The target is an HTH cro/C1-type domain-containing protein from the Rhizobium/Agrobacterium group.

Target sequence: MLTTLEVEVLRNMALVMEQEREKRGMTTRELARLCELSESDYLGILDGSVNLRLSAIDRIGSNLGIPLVQLFGGPSGKLSLS

Starting binder: GKYIKIAKEIAKALLKSLGIEPPEEYMDAIEEALREMAEGGDDDDDDEDDFDFFSDLFEVFAAILAARRRR

Predicted structure:
Amino acid sequence: MLTTLEVEVLRNMALVMEQEREKRGMTTRELARLCELSESDYLGILDGSVNLRLSAIDRIGSNLGIPLVQLFGGPSGKLSLS
Amino acid sequence: GKYIKIAKEIAKALLKSLGIEPPEEYMDAIEEALREMAEGGDDDDDDEDDFDFFSDLFEVFAAILAARRRR
Repeated sequence: MLTTLEVEVLRNMALVMEQEREKRGMTTRELARLCELSESDYLGILDGSVNLRLSAIDRIGSNLGIPLVQLFGGPSGKLSLS
Repeated sequence: GKYIKIAKEIAKALLKSLGIEPPEEYMDAIEEALREMAEGGDDDDDDEDDFDFFSDLFEVFAAILAARRRR
């Protein structure tokens, strides 16, 4: 069971994506559109409730220009095993 | 299939984020497990679907990590 890791990854994705949104001066709707996400999926990332498809995660990294390692590891670039 | 390729890349990034440098055998095991998960029959190209991050990939990932933690 990886419940703790899943929560940490979503939290890190939310932090990184929100940091990028503020840097670009965008609303949540505008950033979601840039990532080709529904607004529902974007908001779900922020509150940790979304079940993302892997293709969506790939698009987030590609469209924002953020390495996936950073997306998952957050600002620190490091996940915890427990 | 393109979804297995995407899934492998994402799994590799997760391992690197955990501080695990994924050896080739990890990537091979991950690919094999993903192919088995994607099979709806005897052909993985025609029936391949996109994977869910938390229900599909993490299930494979947990199995690989459990097998390797004893090292």

All structures and effects on binding described here are inferred by computation, not observed in experiments.

The first variant, S55→D in binder helix 3, is expected to leave affinity about the same. The serine only grazes target N51, while the aspartate hydrogen-bonds to it. That bond may simply replace one with water. The starting design remains the current lead.

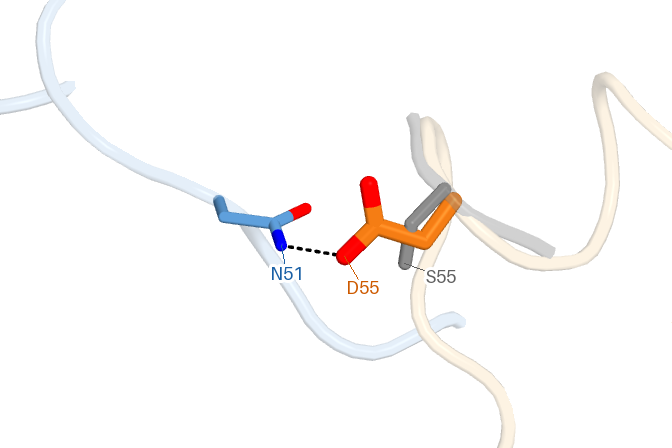
S55→D beside target N51, with the old side chain in gray, the new one in orange and the target in blue. Dashes in these pictures mark polar contacts in a single prediction; the description keeps to bonds found in a majority of the models.

I10→Q, in binder helix 1, is expected to reduce affinity sharply. The isoleucine rests against target L54, I57 and F72, and with glutamine the binder cannot be placed reliably. A polar amide probably suits this hydrophobic patch poorly, since it would shed water without finding new partners.

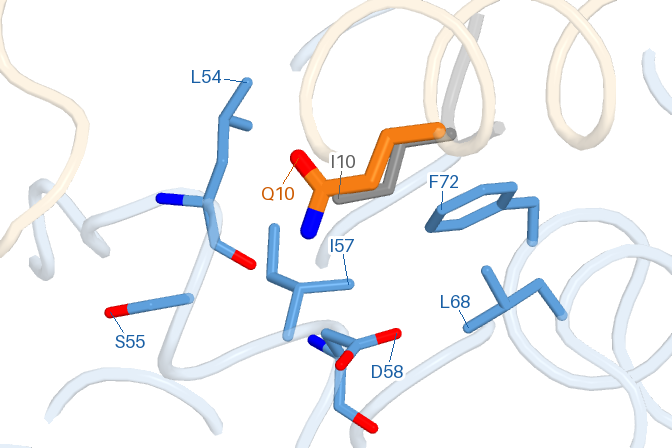
I10→Q, laid onto the earlier pose, with target L54, I57 and F72.

At the same position, I10→L is expected to reduce affinity. Leucine keeps the size and hydrophobicity that isoleucine brings to target L54, I57 and F72, yet the pose is again uncertain. Its different branching may fit less well among the present neighbors, though there are no dependable contacts to check this against.

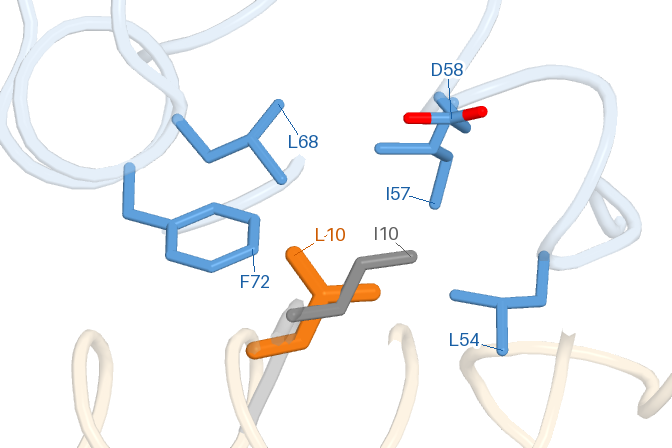
I10→L near target L54, I57 and F72.

Combining D50→T, in the loop before binder helix 3, with F53→Y in that helix gives no appreciable change in predicted affinity. Threonine gives up the aspartate's contact with target R53 and hydrogen bonds to S55. Tyrosine leaves the phenylalanine's site among target V9, L54, I57 and F72 for N51 and R53, hydrogen-bonding to the latter. Binder D52 and F54 form new backbone bonds with the target, which may compensate.

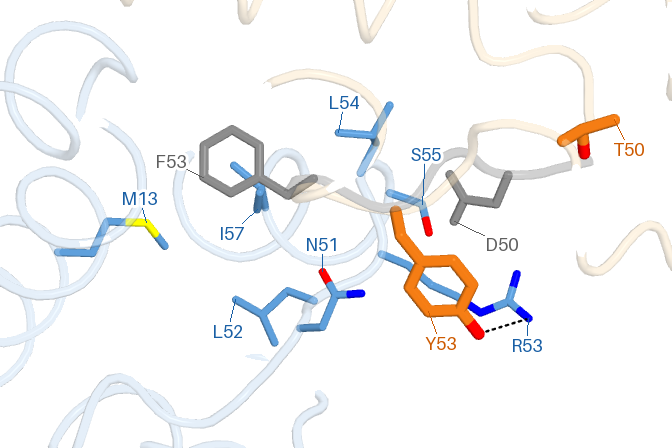
D50→T and F53→Y with target N51, R53, L54 and S55.

With S17→V in binder helix 1, affinity is expected to hold steady. Valine loses the serine's hydrogen bond to the backbone of target V69, but touches V69, F72, G73 and G77 and keeps the backbone bond to L79. The trade of polar contact for nonpolar contact appears even.

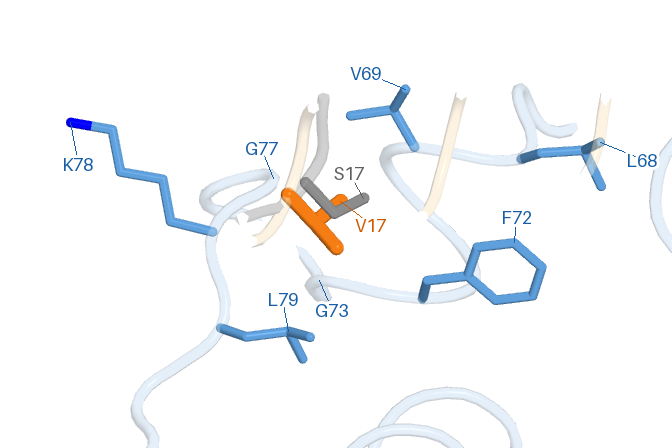
S17→V among target V69, F72, G73 and L79.

The next variant pairs L18→I in binder helix 1 with F53→L, and predicted affinity barely moves. I18 keeps target L79 and L81 but loses L5. Binder L53 retains target L54, I57 and the backbone bond to L52, while losing V9 and F72. An aromatic ring at position 53 thus seems dispensable.

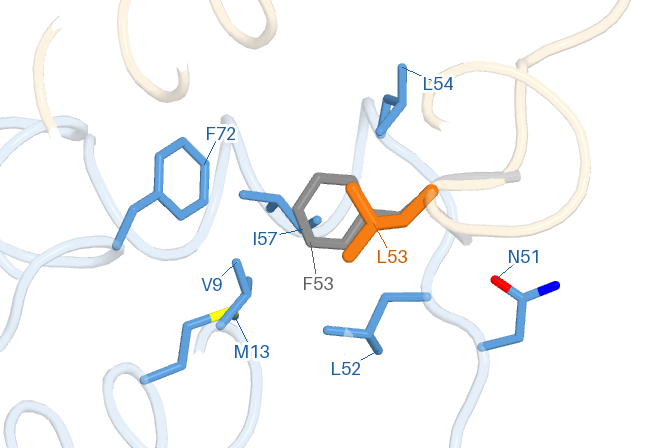
F53→L with target V9, L52, L54 and I57.

F54→A and F58→P, both in binder helix 3, are together expected to have little effect on affinity. Alanine loses the ring's contacts with target E6, L10 and N51. Proline keeps E6 but not L2 or L5. The pose shifts, bringing binder Y3 against target L54 and binder L57 against V9, which may offset the losses. The starting design still leads.

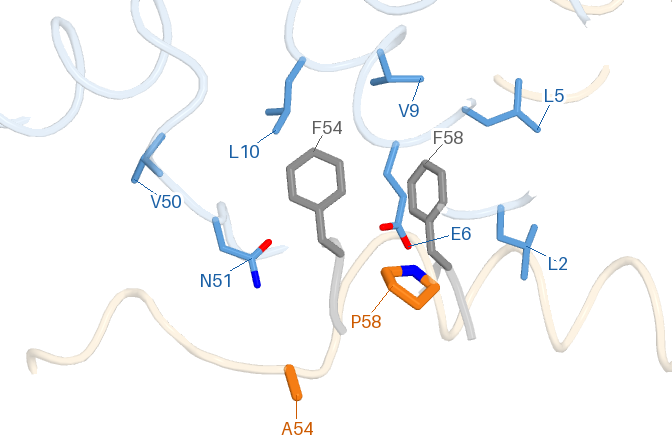
F54→A and F58→P near target L2, L5, E6 and L10.

D56→W, also in binder helix 3, is expected to enhance affinity. The aspartate has no stable contact with the target, whereas tryptophan lies against target L54. Covering that leucine with a broad ring plausibly buries more hydrophobic surface. Other contacts adjust: binder I6 leaves L54, and binder S17 trades its hydrogen bond to target V69 for contact with V69 and F72. This variant becomes the current lead.

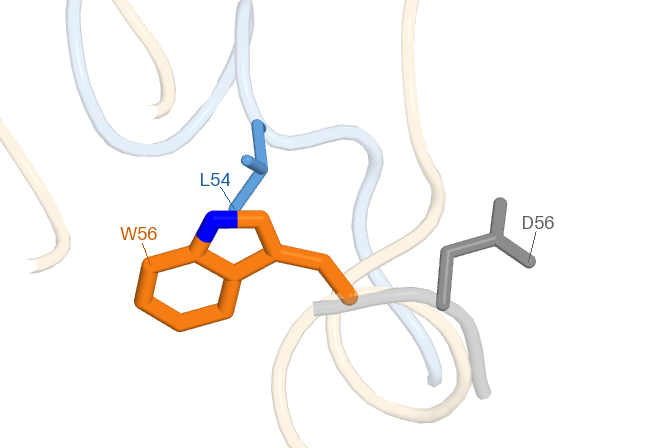
D56→W beside target L54.

On this background, D50→F with F53→N is expected to reduce affinity greatly. Binder F50 finds no lasting partner in place of the aspartate's bonds to target S55. Binder N53 touches only target N51, giving up E6, V9, I57 and the backbone bond to L52. The pose shifts, and either replacement could be responsible.

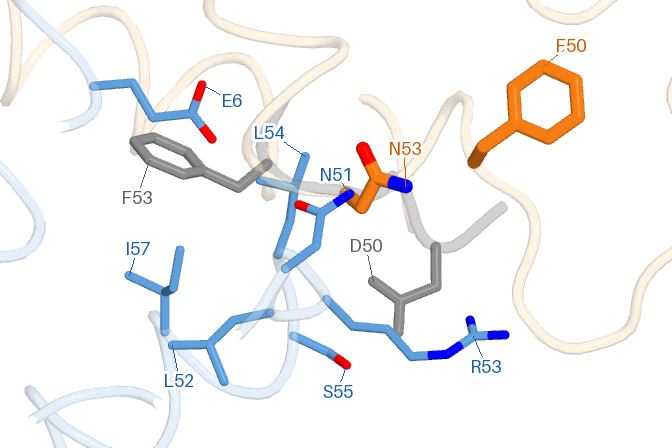
D50→F and F53→N with target N51, R53, S55 and I57.

F53→N alone also brings a large drop in expected affinity, so it suffices without the change at position 50. Asparagine hydrogen-bonds to target N51 but abandons V9, I57 and the L52 backbone. Since tyrosine and leucine were tolerated in earlier pairs, the position probably needs substantial nonpolar bulk.

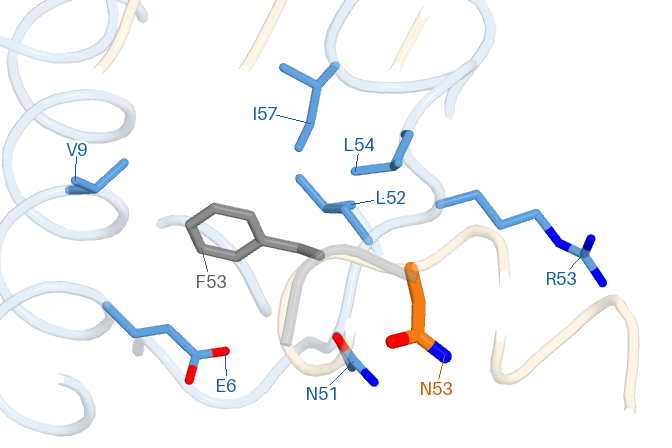
F53→N with target V9, N51, L52 and I57.

Predicted affinity falls steeply with L57→Y in binder helix 3. Both side chains touch target L2, L5 and E6, and the variant even adds contacts elsewhere, so the contacts do not explain the result. The larger, hydroxyl-bearing ring may be hard to accommodate.

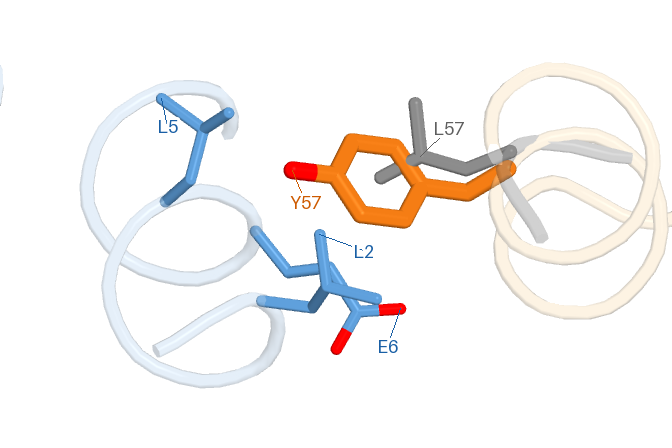
L57→Y against target L2, L5 and E6.

A13→G in binder helix 1, together with F58→R, is expected to reduce affinity. The alanine's methyl group meets target L68 and F72, while glycine only brushes the surface and tends to destabilize helices. Arginine loses the phenylalanine's contact with target L2. Both remove nonpolar contact, and their shares cannot be separated.

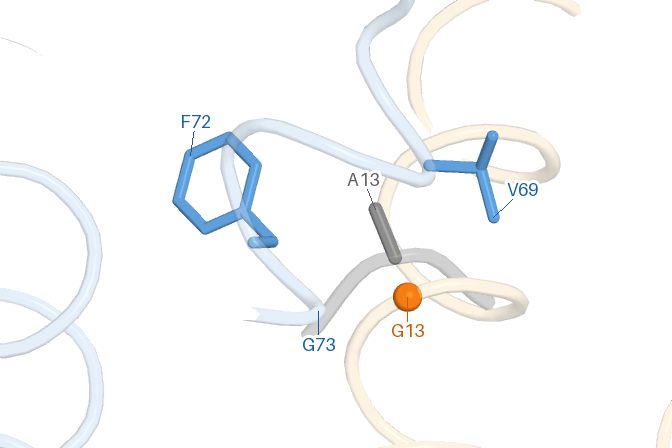
A13→G near target V69, F72 and G73, with the old binder laid onto the new pose.

F54→S leaves expected affinity essentially unchanged. The binder's ring lies against target E6 and N51, and serine hydrogen-bonds to both while keeping the backbone bond to N51. These polar partners can apparently be served either way, consistent with the earlier tolerance of alanine in a pair. The W56 design remains the current lead.

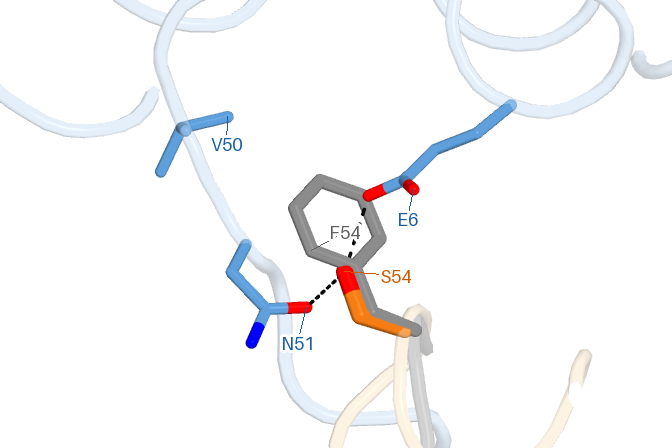
F54→S with target E6 and N51.

Together, I10→L and F53→M are expected to enhance affinity. Binder L10 keeps target L54 and F72 and adds I57 and L68. Methionine exchanges target E6 and V9 for target L10 and L54, retaining I57 and the backbone bonds to N51 and L52. Binder W56 now reaches target F72 too.

Leucine alone was unfavorable in the starting design, so its fit seems to depend on its surroundings. Flexible methionine may make room for it, although W56 is also new since then. The pair is carried forward as the current lead.

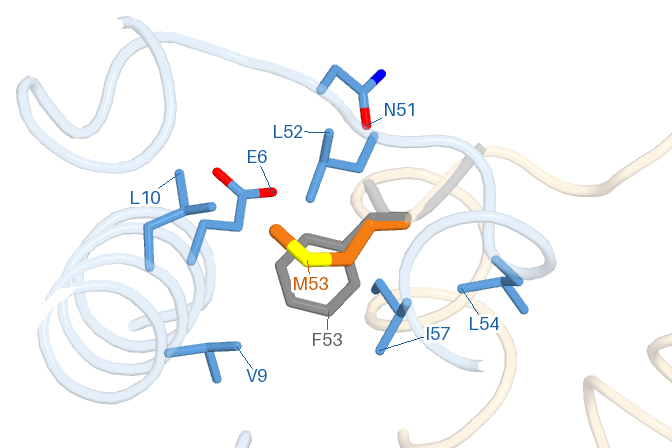
F53→M among target L10, L52, L54 and I57.

L18→W combined with M53→F is expected to reduce affinity. The new tryptophan gains target L5 but loses L81. Phenylalanine keeps the methionine's contacts and adds target E6 and V9, while binder I6 loses target L54. The result fits the idea that binder L10 pairs poorly with F53, but W18 could equally be the cause.

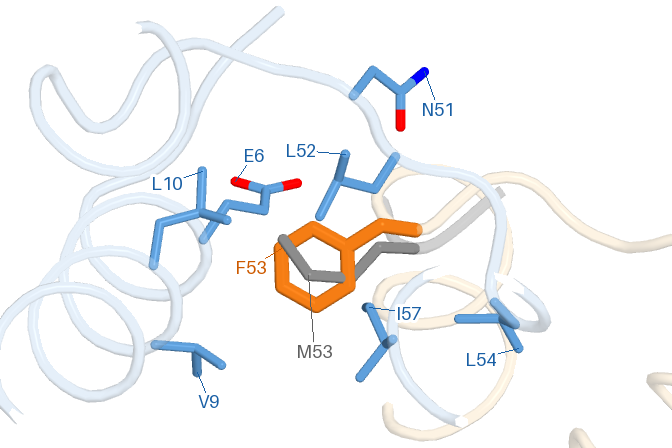
M53→F with target E6, V9, L10, L54 and I57.

Two replacements in binder helix 1, Y3→P and L14→F, lower the predicted affinity. Y3 hardly reaches target S55, and proline makes no regular contact. F14 adds target L5 and L79 to the leucine's contact with F72, but binder I6 again loses target L54. Crowding by the ring or a disturbed helix start might outweigh the additions.

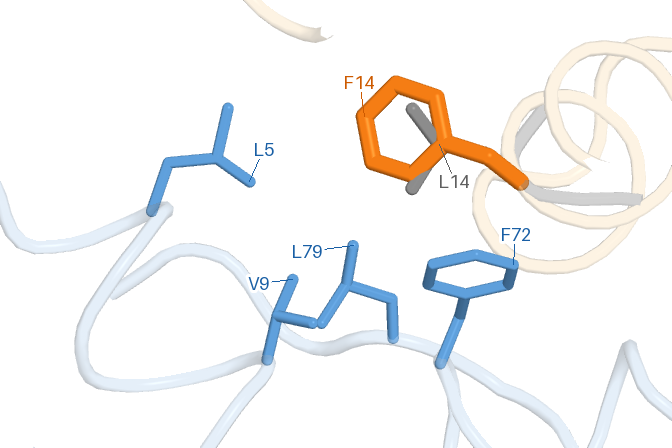
L14→F among target L5, F72 and L79.

A large reduction in affinity is expected from S17→W together with F51→Y in the binder loop. Tyrosine preserves the phenylalanine's contact and backbone bond with target L54. W17 lies over target G73 and G74, losing V69 and the backbone bond to L79, and binder I6, L10 and A13 each lose a hydrophobic partner. Valine was tolerated at 17, so the tryptophan's bulk is the likelier cause, though it is not tested alone.

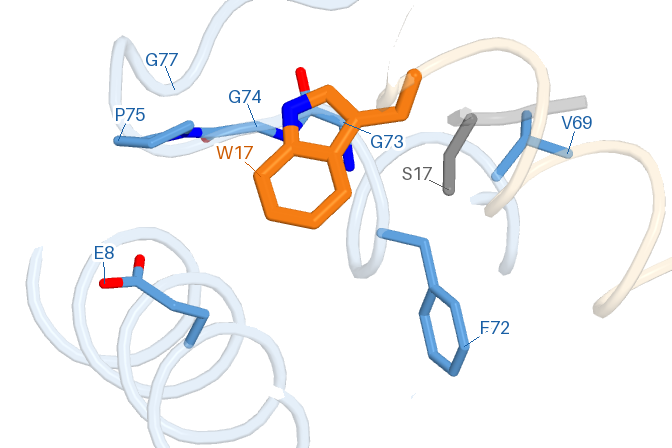
S17→W near target V69, G73 and G74.

W56→F is expected to reduce affinity. The smaller ring still meets target L54 but no longer reaches F72, and binder M53 also loses target L54. Tryptophan's larger surface seems to fill this site better, and it is retained.

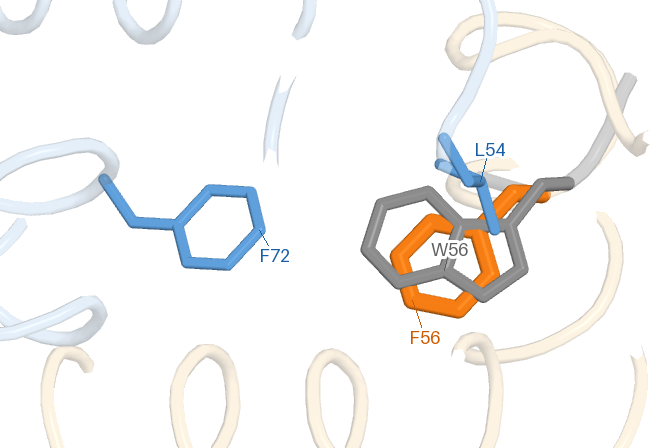
W56→F with target L54 and F72.

The best design overall carries I10→L, F53→M and D56→W. Its interface is modelled with confidence, and it is predicted to bind much better than the starting design.

Final binder: GKYIKIAKELAKALLKSLGIEPPEEYMDAIEEALREMAEGGDDDDDDEDDFDMFSWLFEVFAAILAARRRR

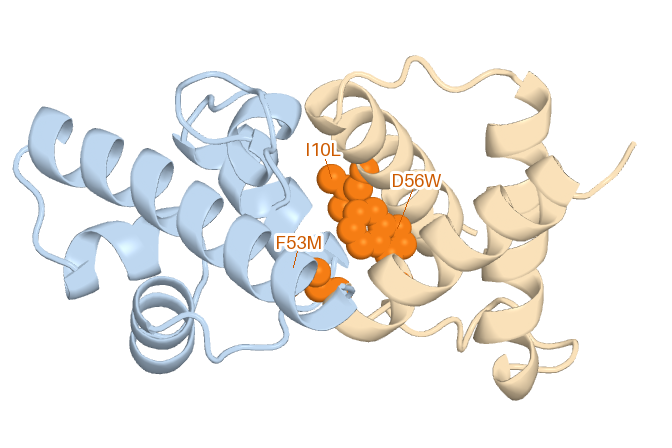
The final complex, with the target in pale blue, the binder in pale orange and the side chains that differ from the start as orange spheres.

The predictions favor a binder that covers the hydrophobic patch around target L54, I57, L68 and F72 with well-matched side chains. Binder positions 10, 53 and 56 are central: an aliphatic residue at 10 and a sizable nonpolar one at 53, best as the leucine and methionine pair, with tryptophan at 56. Around them, the favored design keeps alanine at 13, a small residue at 17, and leucines at 14, 18 and 57. It also anchors the stretch from binder D50 to F54 by hydrogen bonds along target N51 to S55. Binder positions 54 and 55 accept small polar residues with little predicted effect.

The predictions disfavor glutamine at 10, asparagine at 53, tyrosine at 57 and a smaller ring at 56. Large aromatics at 14, 17 and 18 and glycine at 13 also call for caution, although each was tried only alongside another replacement.